The target is a translational machinery protein from Polyangium, and the sequence shown may be just one domain of it.

Target sequence: MNTRHAVVWLDHNEAHIFHLTPESYAGEVIKSPHAHTKLHRKAGPTASSGHAGEDQHYYHDVAEHLAGTEEILVVGPANAKIEFVRHLENHHHDLKSRVVAVETLDHPTDKEIAAHARTFFKREGTL

The site spans a helical face (N79, K81, I82, E83, V85, R86, E89 and K96) and a neighbouring strand, A101 to T104. Loop residues P77, A78, V99, V100 and D106 border these, as does E124 on another helical stretch. The binder is a 113-residue nanobody, numbered sequentially along its chain.

Starting nanobody: QVQLQESGGGLVQPGGSLRLSCAASGTIRRTSLLGWYRQAPGKERELVASILNSGDTEYAESVEGRFTISRDNVKNTLYLQMNSLKPEDTAMYYCRDWLRDSWGQGTQVTVSS

Structure prediction before any mutation:
Amino acid sequence: MNTRHAVVWLDHNEAHIFHLTPESYAGEVIKSPHAHTKLHRKAGPTASSGHAGEDQHYYHDVAEHLAGTEEILVVGPANAKIEFVRHLENHHHDLKSRVVAVETLDHPTDKEIAAHARTFFKREGTL
Amino acid sequence: QVQLQESGGGLVQPGGSLRLSCAASGTIRRTSLLGWYRQAPGKERELVASILNSGDTEYAESVEGRFTISRDNVKNTLYLQMNSLKPEDTAMYYCRDWLRDSWGQGTQVTVSS
Repeated sequence: MNTRHAVVWLDHNEAHIFHLTPESYAGEVIKSPHAHTKLHRKAGPTASSGHAGEDQHYYHDVAEHLAGTEEILVVGPANAKIEFVRHLENHHHDLKSRVVAVETLDHPTDKEIAAHARTFFKREGTL
Repeated sequence: QVQLQESGGGLVQPGGSLRLSCAASGTIRRTSLLGWYRQAPGKERELVASILNSGDTEYAESVEGRFTISRDNVKNTLYLQMNSLKPEDTAMYYCRDWLRDSWGQGTQVTVSS
């Protein structure tokens, strides 16, 4: 049985989306409109909320690239992942119901993102 | 299925402190986004704070610097430390497991002189 699985890793600058099958993955990258104005990505274990200037257009674009996915794993190093799932709750109710986990994953390679997601979904018995 | 129960609410004077607790009857997943929400009479329920197992947090602007959310995954308990309380903080406070869309029954916080 083939279930559509995706993982999105995101920070405030970019999102990496991988659509998984048991054998392979297909990846894409969505850039924030603000990515070219920030030379250093913030990476930290904690951050306060109220981070002004979060681009709803960026989160909307990310959500659109997850359309049709049945199970979504959301990962990232800092608060963008929390802001994104809040965006889904407020603006993309169908996708919100398909989020199965929100996890911290700090500065992975694309291969590491895909491998992490594959292990996660295999453990859930859906991949 | 997780059942959530809040405690620690009460009546307090402005400038006072309270610590809310939210106990879970089952295991809270490490991947769950946990949060505190509040609802004043006649108003919409609003986010106060949220936290992941990693310690990543989000706060409403109105409470930032005054409230601190924390979680104890061993005890399956979520906490909200509320300092410098204001009359505007008067509300029923609920805990929530975002992934399961599970809510507690609420605990009342009343800040008045």

All structures and effects on binding described here come from computation, and none has been measured. Each trial is compared with the parent sequence, meaning the best design up to that point.

## Trial 1: W98L

In the binder's CDR3, W98 lies against target V85, E89, K96 and V99, with hydrogen bonds to E89 and, through the backbone, to K96. With leucine in its place, the nanobody is predicted to bind worse.

L98 keeps only the backbone bond, and the pose shifts. Binder L99 trades target V100 for V102, while binder T57 loses its bond to target N79. In this background, the smaller side chain probably leaves too much of the tryptophan's surface uncovered.

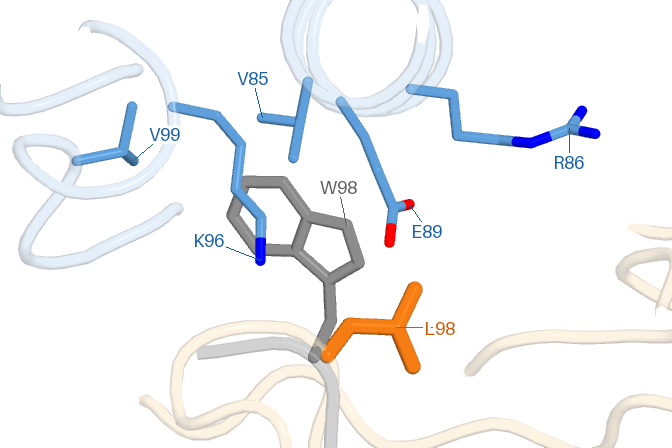
W98L is shown near target V85, R86, E89, K96 and V99, with the old side chain gray, the new one orange and the target's residues blue. Only one of the repeated predictions is pictured each time, with dashes for its possible hydrogen bonds; the text counts only contacts that most of the models share.

## Trial 2: R30S

Binder R30, in CDR1, has no lasting contact with the target. Changing it to serine is predicted to improve binding.

S30 makes no steady contact either, so the contacts do not explain the gain. R30S is carried forward in the parent sequence.

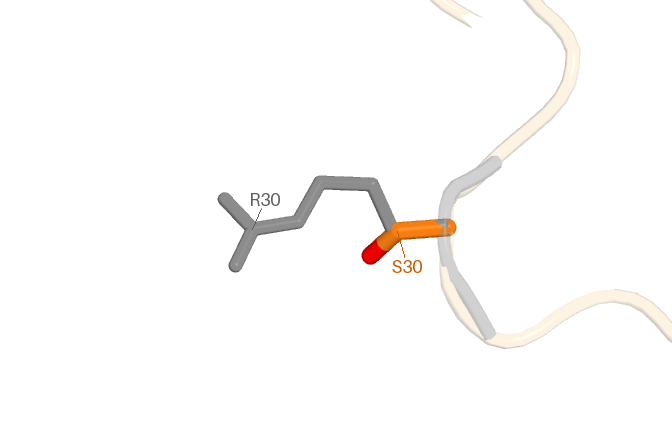
R30S is shown, with no target residue close enough to be drawn.

## Trial 3: L52R/T57A/L99I

In CDR2, binder L52 rests against target K81, I82 and V102, and T57 grazes target N79. In CDR3, L99 covers target V99, V100 and A101. The modelled interaction gets much weaker with the three mutations.

The variant cannot be placed reliably on the target. Arginine at 52 would bring a positive charge to a largely nonpolar patch beside target K81. That is a plausible cause, though the other mutations may contribute.

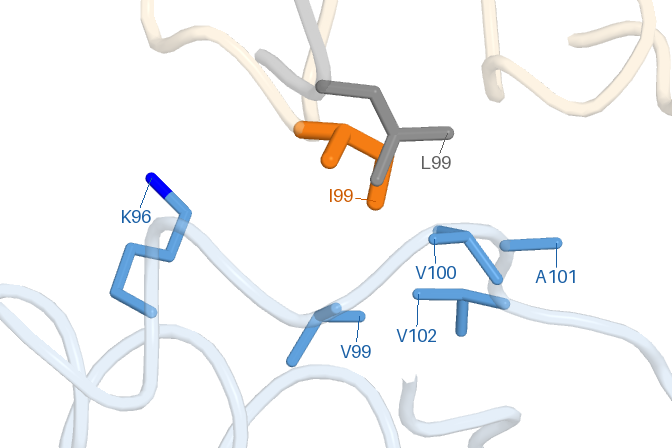
L99I is shown with target K96, V99, V100, A101 and V102.

## Trial 4: R29H/S50R/L99K

Binder R29 in CDR1 forms a salt bridge with target E124, S50 in CDR2 sits at the edge of target I82 and R86, and L99 lies along target V99 to A101. This combination is predicted to bind far worse.

No dependable pose emerges. Lysine at 99 would put a charge on a hydrophobic surface, and arginine at 50 could repel target R86. Either might account for the loss.

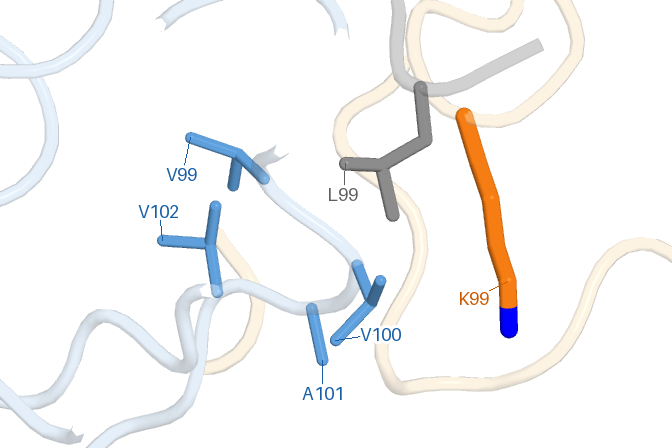
L99K, with the variant laid onto the earlier design's pose, is shown beside target V99, V100, A101 and V102.

## Trial 5: R29L/S50F/E58S

Two charged binder residues change here: R29, paired with target E124, and CDR2's E58, which pairs with target R86 and touches I82. Binder S50 only brushes I82 and R86. Together, the mutations are predicted to impair binding severely.

F50 now presses against target I82 and R86, and S58 still touches I82, but both salt bridges are gone. Binder T31 also loses its backbone hydrogen bond to target V102. The added aromatic contact apparently cannot make up for these polar losses.

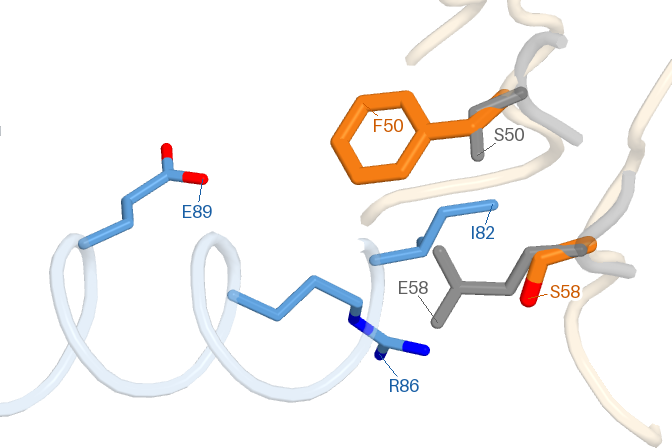
E58S and S50F are shown with target I82, R86 and E89.

## Trial 6: T57I/E58W/R96Q

Binder T57 lightly touches target N79, and E58 meets target I82 and R86. Binder R96, in CDR3, bridges to target E89 while sitting near the like charges of target R86 and K96. The modelled interaction gets weaker.

I57 makes a backbone hydrogen bond to N79, W58 lies over I82 and R86, and binder framework residue Y37 gains a hydrogen bond to E89. Q96, however, hardly reaches E89. Giving up the salt bridges to this charged helix likely costs more than the new contacts and reduced repulsion return.

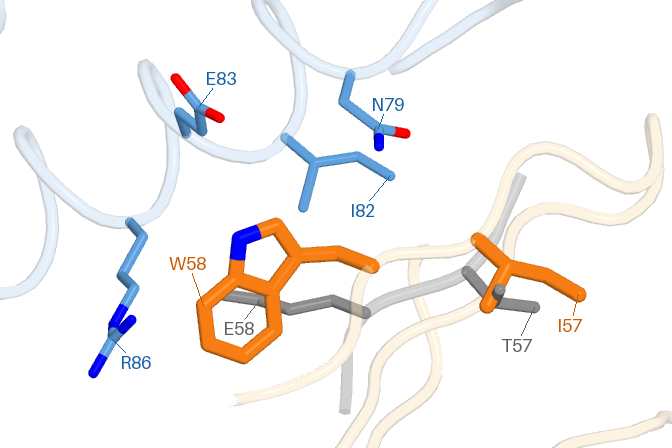
E58W and T57I are shown with target N79, I82, E83 and R86.

## Trial 7: T31N/L33F/S50Y

In CDR1, binder T31 nestles against target A101 and E103 and makes a backbone-to-backbone hydrogen bond with V102. Binder L33 and S50 have only glancing contact with target I82 and R86, and L33 also with V85. The variant is predicted to bind much worse.

F33 contacts I82 and V85, and Y50 contacts I82, but the pose moves and N31 leaves the strand. The salt bridge from binder E58 to target R86 breaks, and binder W98 and L99 lose target V99 and V100, respectively. The new rings may push the nanobody off its seat, although T31N could also be responsible.

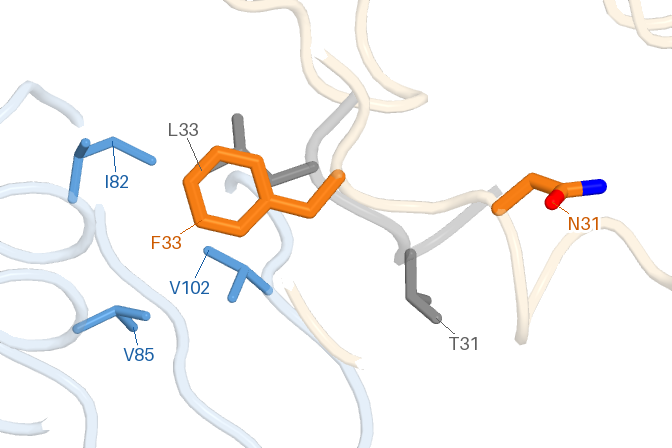
T31N and L33F, with the old binder laid onto the new pose, are shown near target I82, V85 and V102.

## Trial 8: R29K

This mutation keeps the positive charge of binder R29, the partner of target E124. Predicted binding stays about the same, and the parent sequence is retained.

K29 has no steady target contact, so the salt bridge disappears at little apparent cost. That suggests it is peripheral, and makes its loss a less likely explanation for trials 4 and 5.

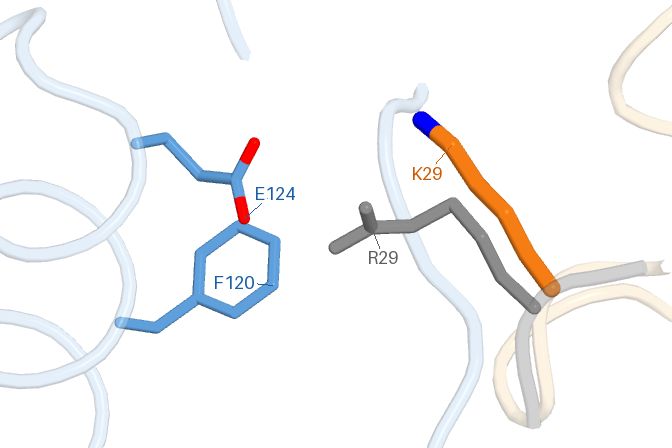
R29K is shown with target F120 and E124.

## Trial 9: D56S/T57Y/L99N

Binder D56, in CDR2, forms a salt bridge with target K81 and a hydrogen bond with T104. Binder T57 skims target N79, and L99 covers target V99 to A101. The mutations are predicted to impair binding greatly.

The model finds no convincing arrangement for the complex. Serine cannot supply the charge that complements K81, and asparagine is a polar replacement for a leucine on a nonpolar patch. Their effects cannot be separated from that of the bulky tyrosine.

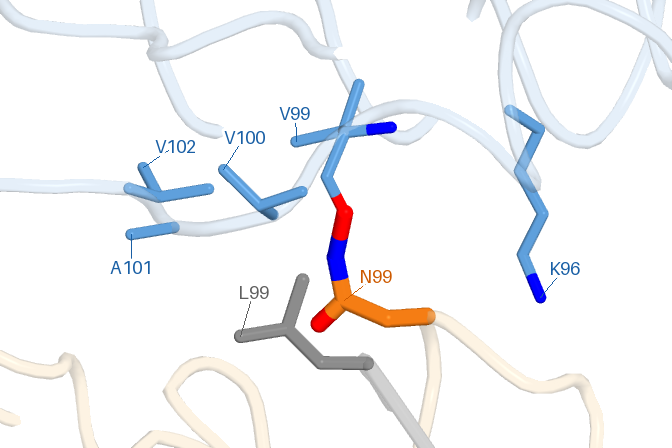
L99N is shown with target K96, V99, V100, A101 and V102.

## Trial 10: R29T/L52F/R96Y

Binder R29 and R96 pair with target E124 and E89, respectively, while L52 fits among target K81, I82 and V102. With all three replaced, the modelled interaction becomes far weaker.

The pose is too uncertain to read contacts from. Loss of the charge facing E89 and crowding at position 52 are both reasonable suspects, but this trial cannot distinguish them.

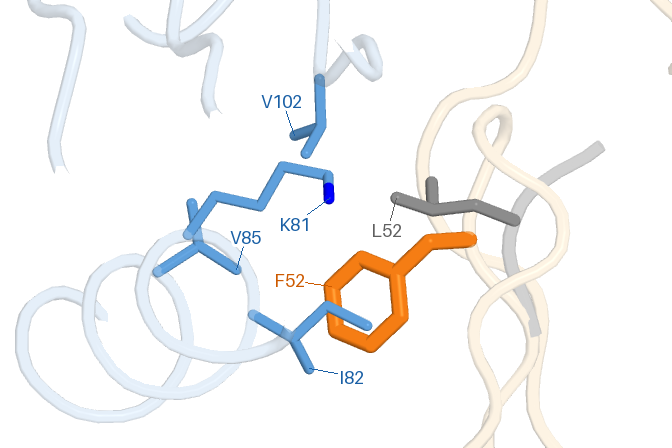
L52F, with the variant laid onto the earlier design's pose, is shown among target K81, I82, V85 and V102.

## Trial 11: L33V/E58Q/W98Q

Binder L33 lightly contacts target I82, V85 and R86, and E58 touches I82 and pairs with R86. Binder W98 spans target V85, E89, K96 and V99. This nanobody is predicted to bind far worse than the parent sequence.

It has no trustworthy pose. The mutations shrink the nonpolar surface facing the helix and neutralize the partner of R86, and these losses may compound one another.

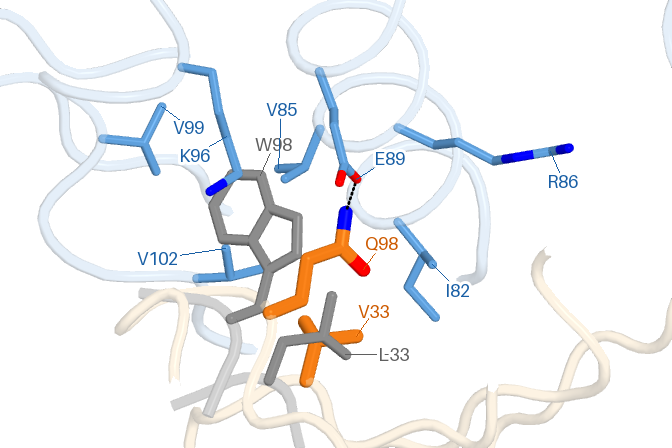
W98Q and L33V are shown with target I82, V85, R86, E89, K96, V99 and V102.

## Trial 12: T31I

Binder T31 sits against target A101 and E103, its backbone bonded to that of V102. Isoleucine here is predicted to impair binding.

The pose shifts, and I31 holds no steady contact with the target. Isoleucine keeps threonine's branched shape but is larger and lacks the hydroxyl. Since N31 also left the strand in trial 7, threonine's particular size and shape may be what lets the backbones meet.

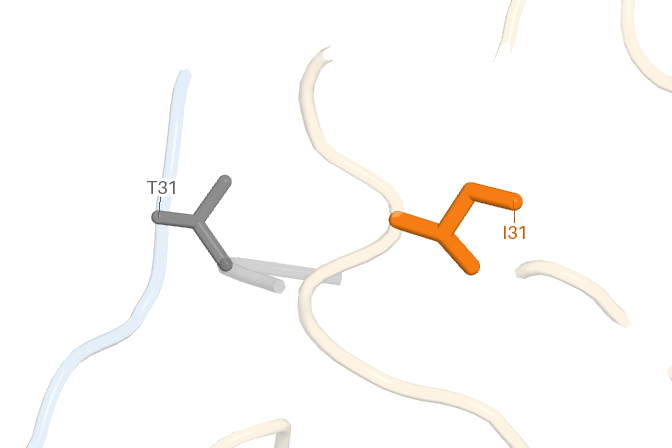
T31I is shown with the old binder laid onto the new pose, and no target residue is close enough to be drawn.

## Trial 13: L52F

One mutation from trial 10 now appears alone, at the binder leucine that touches target K81, I82 and V102. The modelled interaction gets much weaker.

Again the complex has no reliable pose, so L52F could by itself account for trial 10. Phenylalanine is hydrophobic like leucine, which points to shape: the space between helix and strand is probably too tight for a rigid ring. The long arginine in trial 3 may have fitted poorly too.

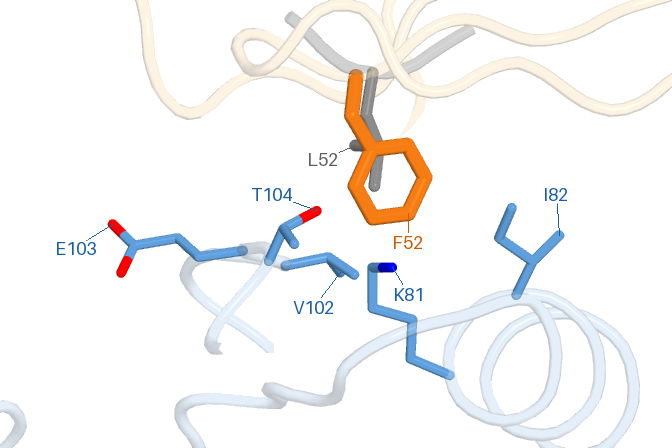
L52F is shown with target K81, I82, V102, E103 and T104.

## Trial 14: T31N/T57S/R96W

Binder T31 engages the target strand from A101 to E103, T57 is in slight contact with target N79, and R96 pairs with target E89. A large drop in binding is predicted for this set.

The nanobody cannot be positioned with confidence. Disturbing the strand contact while removing the charge opposite E89 could loosen both parts of the site, though no single mutation can be blamed.

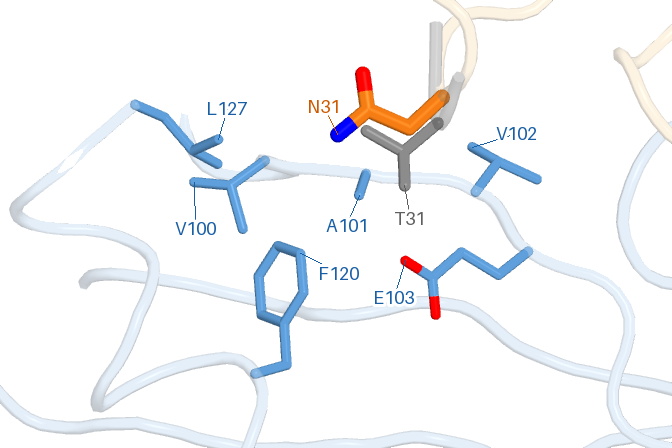
T31N is shown with target V100, A101, V102, E103, F120 and L127.

## Trial 15: S32E/G55R/W98L

Neither binder S32 in CDR1 nor G55 in CDR2 has a steady target contact, whereas W98 lies across target V85, E89, K96 and V99. The variant is predicted to bind better, and all three mutations enter the parent sequence.

R55 forms a salt bridge with target D106 and a hydrogen bond to the backbone of P77. E32 makes no steady contact, while L98 touches target R86 and keeps the backbone bond to K96. Binder L33 gains target V85, and L52 gains E103. Binder N53 takes over from S54 in bonding to target T104, and L99 loses target V100.

Because W98L alone was unfavorable in trial 1, the gain likely depends on its new company. R55 is the most visible candidate, but it is never tested separately, and S32E or the inherited R30S may also matter.

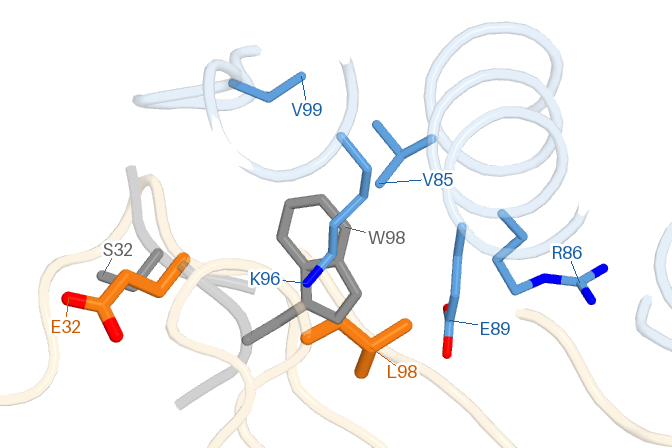
W98L and S32E are shown with target V85, R86, E89, K96 and V99.

## Trial 16: S50R/D56N/L99I

In the updated parent sequence, binder S50 grazes target I82, D56 bonds with target K81 and T104, and L99 contacts target V99, A101 and V102. Mutating them is predicted to impair binding sharply.

The nanobody adopts a different pose. R50 hydrogen-bonds to target N79 but lies near the like charge of K81. N56 contacts target E103 and bonds to T104 without the K81 salt bridge, and I99 moves to target V85 and E89. Removing a negative charge and adding a positive one near K81 may drive the rearrangement, though L99I could contribute.

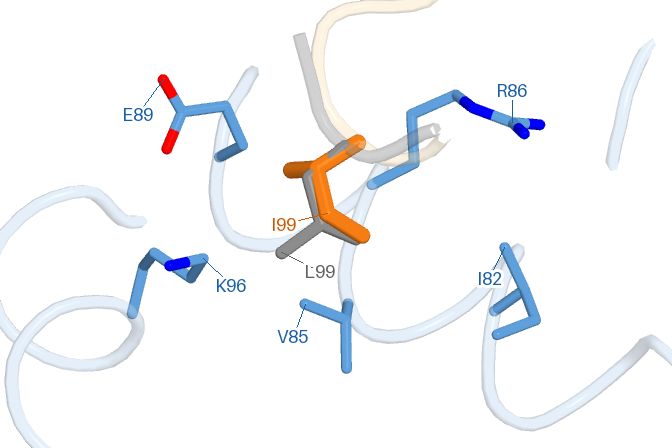
L99I, with the old binder laid onto the new pose, is shown near target I82, V85, R86, E89 and K96.

## What this target wants from a binder

The best design comes from trial 15 and carries R30S/S32E/G55R/W98L. It is predicted to bind far better than the starting nanobody, with moderate confidence in the modelled interface.

Final nanobody: QVQLQESGGGLVQPGGSLRLSCAASGTIRSTELLGWYRQAPGKERELVASILNSRDTEYAESVEGRFTISRDNVKNTLYLQMNSLKPEDTAMYYCRDLLRDSWGQGTQVTVSS

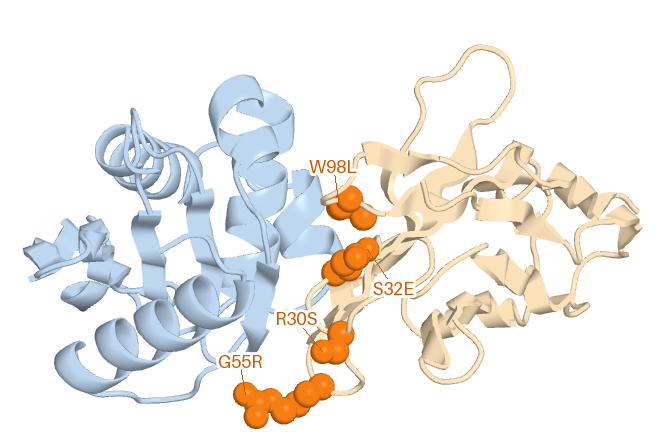
The whole final complex is shown with the target pale blue, the binder pale orange and the side chains that differ from the start as orange spheres.

The predictions favor a close fit along the target strand. The clearest evidence is for threonine at binder position 31, bonded to the backbone of target V102, and leucine at 52, against target V102 and E103. Binder L33 covers target I82 and V85, and L99 covers target V99, A101 and V102. Every variant replacing either leucine is predicted to bind much worse, though all carry other mutations. Position 98 takes tryptophan or, in the final background, leucine.

Around this core, the predictions favor complementary charges: binder D56 facing target K81, E58 facing R86, R96 facing E89, and R55 reaching D106. Support for each comes only from combined mutations. The pairing of binder R29 with target E124 appears dispensable, while serine is preferred over arginine at binder position 30 for reasons the contacts do not reveal.

The modelled results argue against a ring at binder position 52, a larger side chain at 31 and, more tentatively, bulky or positive residues at 50 and polar ones at 99. They also discourage trading the salt bridges on the target's K81 to E89 face for extra nonpolar contact.